How does a binder hold on to a helical surface where oily side chains sit right beside polar ones? An exposed phenylalanine offers something to pack against, but a neighbouring histidine and glutamate can be costly to bury without suitable partners. That was the problem posed by our target, a gamma-glutamylcyclotransferase AIG2-like domain-containing protein from Allomuricauda.

Here is the target sequence: MKCTQHYFCYSDLQTNERQLQVLGRKITGKKDILKGFKLVEKQGFDAPFAVQSNNPVHKLEGTLYNISFVDLFHLDEYEEQFKTTRIKAELRSGLMAWVYIDSLN

And here is the starting binder, a nanobody: EVQLVESGGGLVQAGGSLRLSCVASGIILSEYLMAWYRQPPGNERDWVATIFRDITLYADSVKGRFTVSRDNAKNTLYLQMNSLEPEDTATYYCWDQRNGIWGQGTLVTVSS

Computed backbone of the complex, before any changes:
């Protein structure tokens, strides 16, 4: 399984337990930062979601993972229930990565 | 309550075939992304195959030998395993991604 996709995660999917439940496997990554985004609360959901911010000092701390296309396919179907979408964004490290953001605002 | 129950595992000679079943209750299988995973003895759980709507995906190690399918009338997911090799020895698990639910697994042993 070729891990050619960069994925930046700021959520509890950074835990082994959540990774096993959502991806069916554990993944390893390295800390990174996404600038220009902030977390907002979303009615009916337990956890906050990323939205793009007009304030350039806003940032999210998270983890960059290298994952397969199959991992992305599984993530997309899982994230649908939270009404998020993924975009490509540049991390502080300079790498482009997929990030799931709130699609409702 | 959501439950997944795997069956059909057993001892088989290399080159042989088995069909695994996963019967679901509490969900309608056709609405969800479903997958098969396997855990070889002493190893981590590995992805085998995924089915969602008309899309099927396979791990390279099983492509052309394994087929995932479902019978919506029986609310059952299948894994047809052909040309089995000793490296296919594992406990096979059915997985419902939306609810995060795993079955208890069914053991497949492939002897040389």
């Amino acid at each position: 399984m070729k891990c050619t996709q960069h994925y930046f995660c700021y959520s509890d999917l950074q835990t082994n337990e959540r990774q096993l439940q959502v991806l069916g496997r554990k993944i390893t990554g390295k800390k990174d930062i996404l600038k220009g985004f902030k977390l907002v609360e979303k009615q009916g959901f337990d956890a906050p979601f990323a939205v793009q911010s007009n304030n350039p000092v806003h940032k999210l701390e998270g983890t960059l993972y290298n994952i397969s296309f199959v991992d992305l396919f599984h993530l997309d179907e899982y994230e649908e229930q939270f009404k998020t979408t993924r975009i490509k964004a540049e991390l502080r490290s300079g790498l482009m990565a997929w990030v799931y953001i709130d699609s409702l605002n | 309550e959501v439950q997944l129950v795997e069956s059909g595992g057993g001892l088989v000679q290399a080159g042989g075939s088995l069909r695994l079943s996963c019967v679901a209750s509490g969900i309608i299988l056709s609405e969800y992304l479903m997958a098969w995973y396997r855990q070889p003895p002493g190893n981590e759980r590995d992805w085998v195959a995924t089915i969602f709507r008309d899309i099927t995906l396979y791990a390279d190690s099983v492509k052309g030998r394994f087929t995932v399918s479902r019978d919506n009338a029986k609310n059952t997911l299948y894994l047809q395993m052909n040309s089995l090799e000793p490296e296919d020895t594992a406990t096979y698990y059915c997985w419902d991604q939306r609810n995060g639910i795993w079955g208890q697994g069914t053991l497949v042993t492939v002897s040389s």

Residues are numbered sequentially along each chain, not by an antibody scheme. Every structure and binding effect you will meet was computed, and none was measured.

At the start, the binder's CDR1 and CDR2 loops gathered around F73, H74 and E77 on a target helix, while CDR3 and part of the framework reached the target's Q21 to G24. Each candidate was built on, and compared with, the best design so far, which I will call the template. Mutations are always in the binder.

We began with I55T in CDR2, where the isoleucine rested against the target's F73. The variant was predicted to be a stronger binder than the template, and took its place. Threonine still touched F73. Elsewhere, the binder's W95 picked up the target's L23, while the binder's Q97 stopped packing against H74. Perhaps a smaller, partly polar side chain covered enough of the ring and left less oily surface in water.

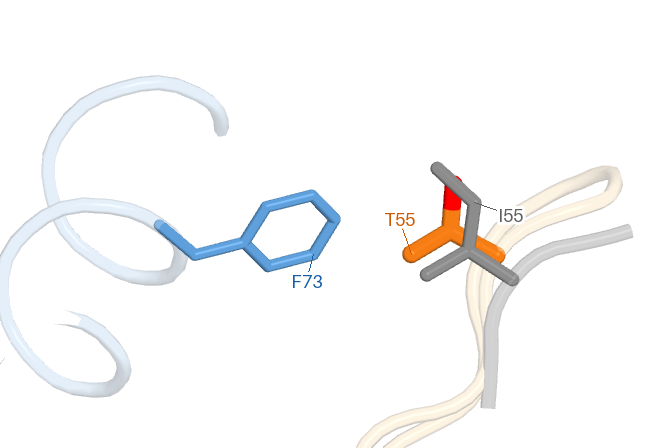
I55T beside the target's F73, with the old side chain gray, the new one orange and target residues blue. Throughout, dashed lines are the polar contacts of just the one model drawn; the text goes by what most predictions agree on, which may be fewer bonds.

Next came L57F, also in CDR2, at a leucine that lay against F73. In the model, this mutation hindered binding. Phenylalanine kept F73 and reached the target's V70 as well, so extra contact was not enough. The rigid ring may have fitted less comfortably.

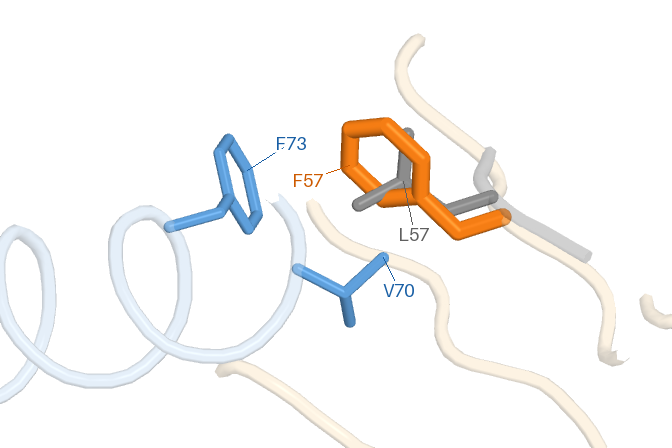
L57F with the target's V70 and F73.

T55R replaced the new threonine, which touched F73. From the prediction, it seemed that this variant bound less strongly than the template. Arginine also met F73, but gained no partner for its charge, which may have made its long, flexible chain a liability.

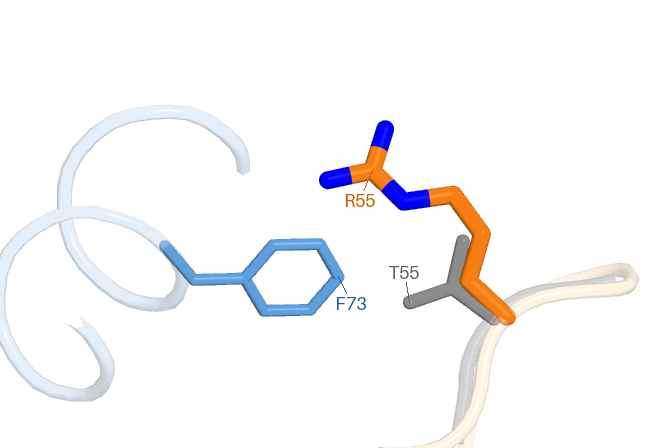
T55R next to the target's F73.

L33V/T55R paired that arginine with a mutation in CDR1. The old L33 spanned the target's F73, H74 and E77, and T55 touched F73. When both were changed, predicted binding went down. R55 stayed on F73, but the shorter V33 kept only E77. Since T55R had already lost alone, we could not tell what valine cost.

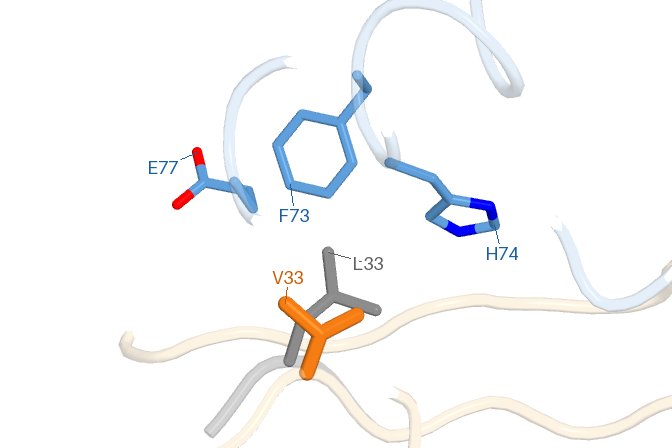
L33V with the target's F73, H74 and E77.

F52S/Q97D altered CDR2 and CDR3 together. F52 had packed against F73 and E77, while Q97 touched the target's V22 and hydrogen-bonded to the backbone of V22 and H74. Predicted engagement with the target faded sharply, and the model could not settle on a binding position. Serine offers little packing surface, and aspartate cannot donate hydrogen bonds as glutamine does, so either might have been responsible.

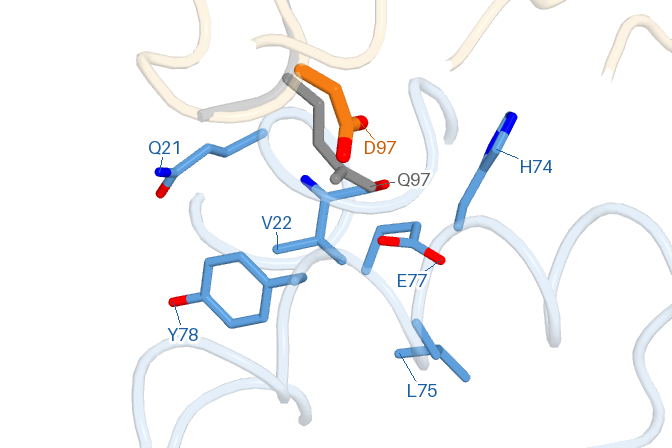
Q97D, laid onto the earlier design's pose, near the target's V22, H74, E77 and Y78.

Then we assessed L33I, exchanging the leucine on F73, H74 and E77 for its isomer. The candidate was computed to underperform the template by a wide margin. Isoleucine touched the same residues, while the binder's Q97 regained packing on H74 and its W95 lost L23. Those shifts hardly explained such a drop. Possibly branching nearer the backbone spoiled the fit.

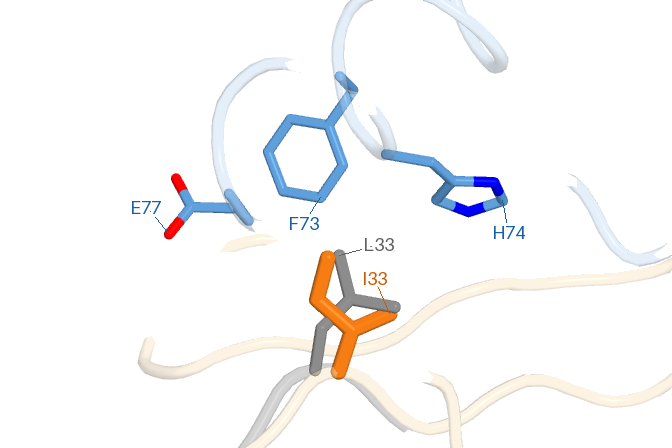
L33I against the target's F73, H74 and E77.

T55I/L57F changed two residues that both leaned on F73. This variant was a much weaker predicted binder than the template. I55 kept F73, and F57 touched the target's M1, V70 and F73, but the binder's W95 let go of L23 and H74, and its Q97 no longer packed on V22. Each substitution had been the poorer option alone, and together they may have tilted CDR3 out of place.

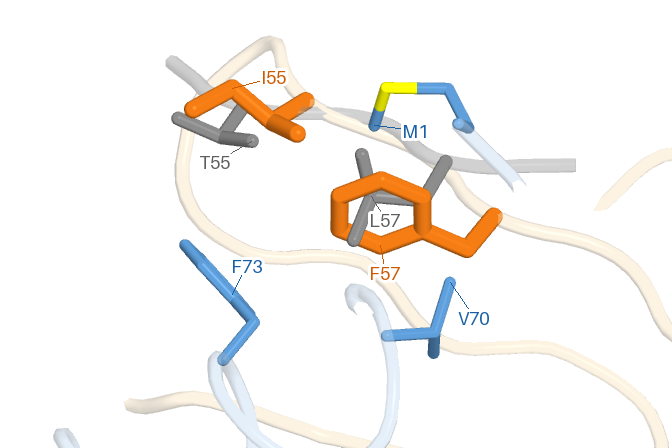
T55I/L57F with the target's M1, V70 and F73.

With F52P, proline replaced the ring that covered F73 and E77. The calculation said that this hindered binding. Proline held F73 but missed E77, and the binder's T55 came off F73. Its short reach and constrained backbone may have reshaped the loop.

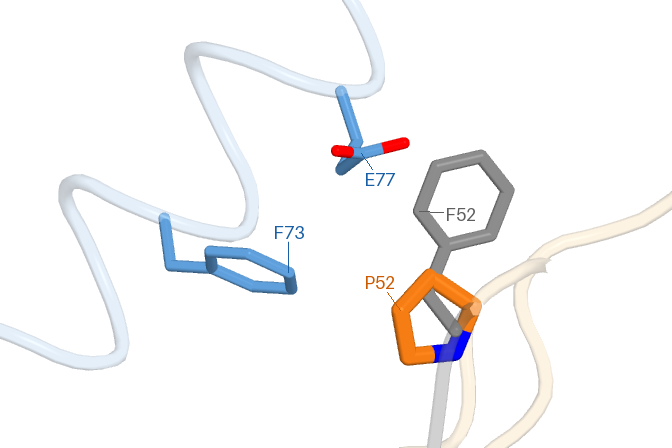
F52P near the target's F73 and E77.

L33M put an unbranched chain where leucine met F73, H74 and E77. It seemed that this variant bound far less strongly in the model, which gave it no reliable placement. Methionine is hydrophobic too, so position 33 apparently needed a particular shape as well.

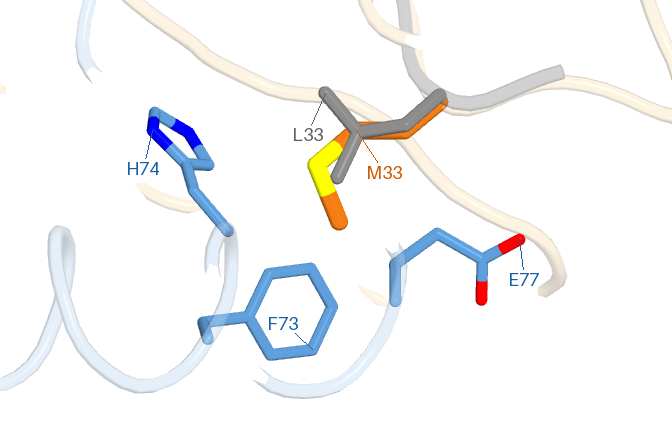
L33M with the target's F73, H74 and E77.

F52L took us back to the phenylalanine on F73 and E77. With this mutation, predicted binding went up, and the candidate became the template. Leucine preserved both contacts. I would infer that it had the reach proline lacked, while fitting more easily than an aromatic ring.

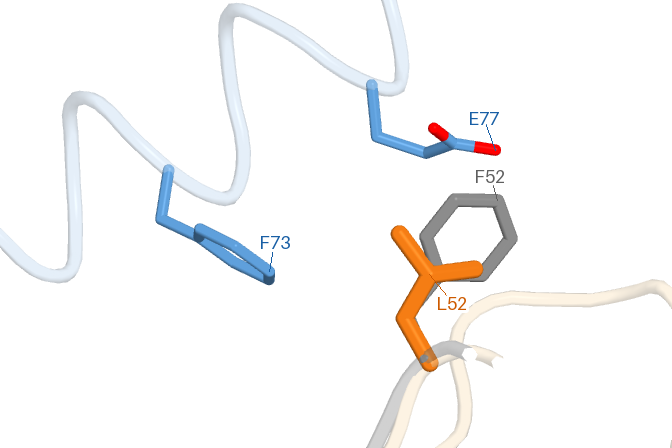
F52L beside the target's F73 and E77.

On this template, L57F came up again, the leucine still resting on F73. Engagement with the target likely faded, according to the model. Phenylalanine once more added V70, and the smaller residue at position 52 had evidently not made it welcome.

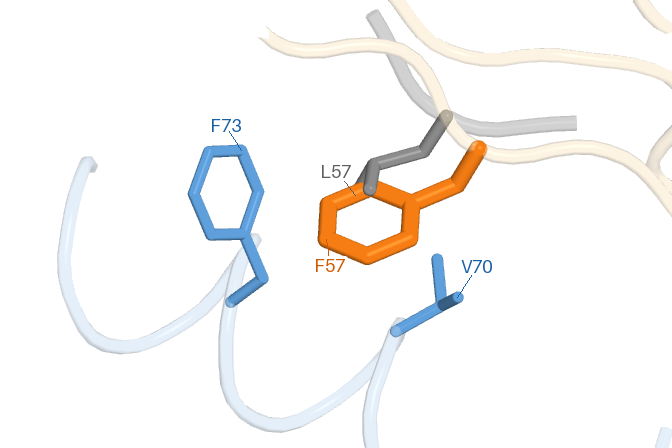
L57F on the template carrying L52, with the target's V70 and F73.

We then assessed L33N/L57S, making polar both the leucine on F73, H74 and E77 and the leucine on F73. The binder was predicted to underperform the template severely, and no trustworthy pose emerged. Stripping hydrophobic cover from F73 was a plausible cause, though we could not divide the blame.

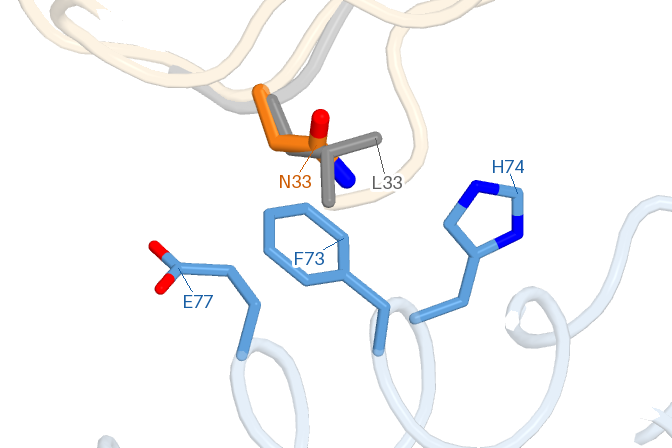
L33N, laid onto the earlier design's pose, with the target's F73, H74 and E77.

L33I also returned, with leucine still bridging F73, H74 and E77. The variant was a weaker predicted binder than the template, though less dramatically than before. Isoleucine again kept those partners, which pointed to fine shape as the likely difference.

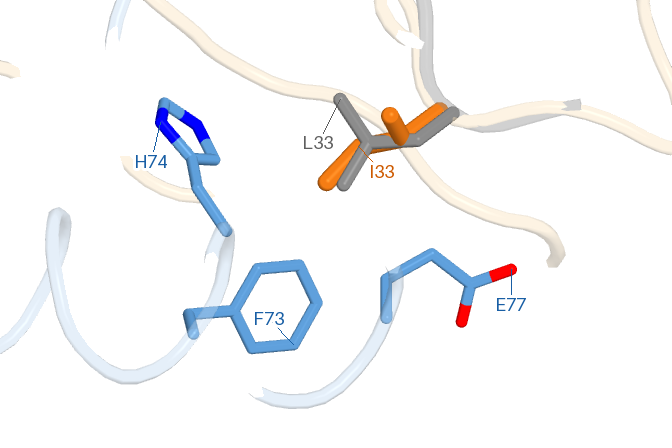
L33I on the template carrying L52, with the target's F73, H74 and E77.

L29V/Y32R changed two CDR1 residues, neither in steady contact with the target. For this binder, the pair was predicted to help binding, and it was carried forward. The new residues made no steady contact either, so the interface offered no explanation. An effect on loop shape or charge was conceivable, but neither mutation was tested alone.

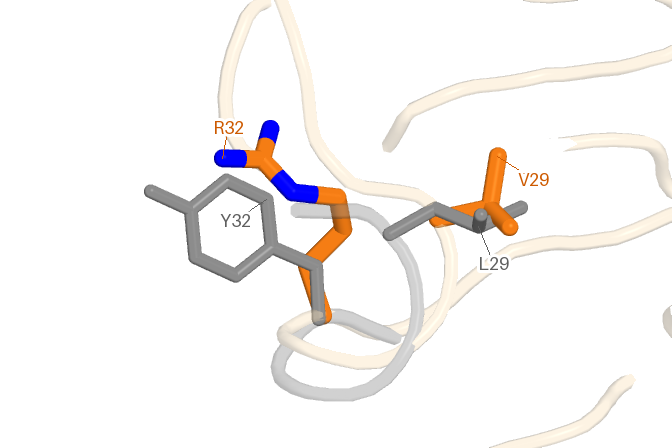
L29V/Y32R, with no target residue close enough to be drawn.

T50H altered a CDR2 threonine that packed on F73 and hydrogen-bonded to H74. It seemed from the calculation that the variant bound much less strongly than the template. Histidine kept both interactions, but the binder's T55 and L57 lost F73. The larger ring probably crowded its neighbours off the target.

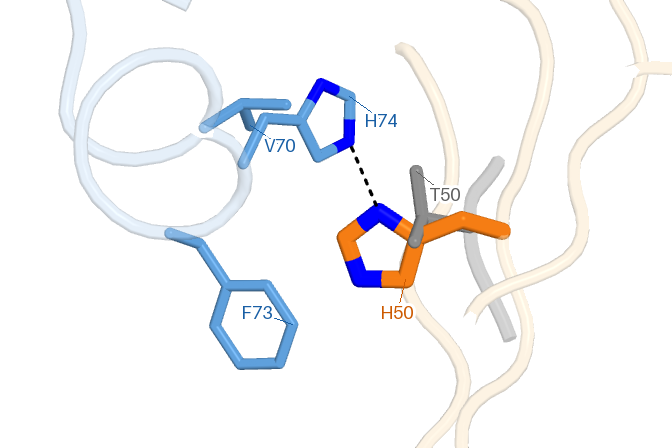
T50H among the target's V70, F73 and H74.

L33F/Q97H brought rings to the leucine on F73, H74 and E77, and to the glutamine that touched V22 and bonded to the V22 and H74 backbone. With both in place, predicted binding went down steeply, and the model could not place the binder with confidence. Crowding or lost hydrogen bonds could each have done it.

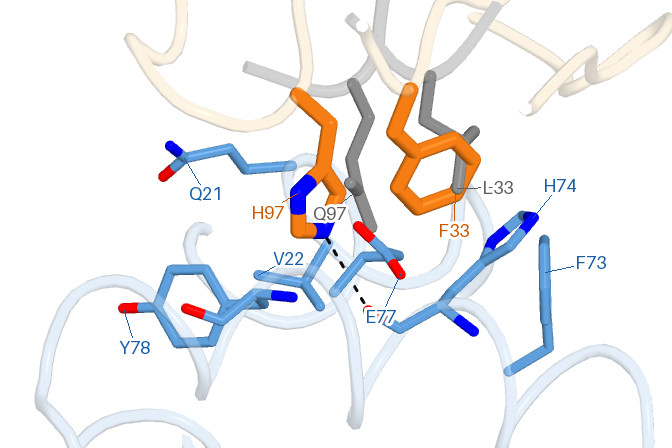
L33F/Q97H with the target's V22, F73, H74 and E77.

The best design overall therefore carried L29V/Y32R/F52L/I55T. It was predicted to bind far better than the starting nanobody, with moderate confidence in the modelled interface.

Here is its sequence: EVQLVESGGGLVQAGGSLRLSCVASGIIVSERLMAWYRQPPGNERDWVATILRDTTLYADSVKGRFTVSRDNAKNTLYLQMNSLEPEDTATYYCWDQRNGIWGQGTLVTVSS

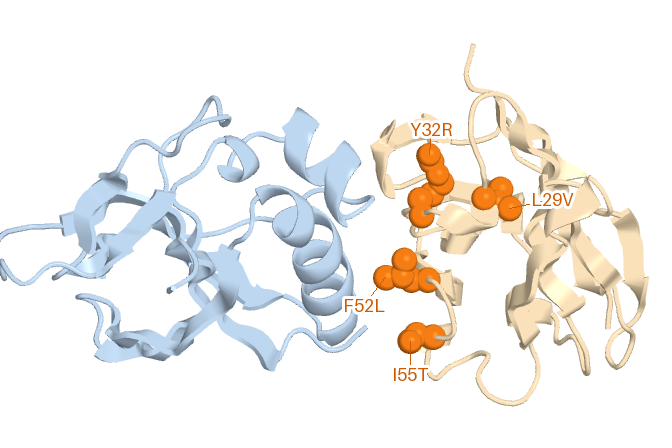
The final complex, with the target pale blue, the binder pale orange and side chains that differ from the start as orange spheres.

So what did this target want? The predictions favored modestly sized side chains around its F73: leucine at binder positions 33, 52 and 57, and threonine at 50 and 55. L33 and L52 also covered E77, and T50 hydrogen-bonded to H74. Away from the contact surface, V29 and R32 were favored as a pair.

The binder's Q97 bonded to the backbone of V22 and H74, and was replaced only in double mutants, both much poorer. Its Y37 bonded to the L23 backbone, and R98 made a backbone hydrogen bond with Q21. Its W47, W95 and W102 packed against V70, the V22 to G24 stretch with H74, and G24, respectively. Those aromatic residues and R98 were never varied.

The predictions argued against bulky rings at 50 or 57, proline at 52, arginine or isoleucine at 55, and even close relatives of leucine at 33. On this surface, they favored a close fit around F73 over simply touching more of the target.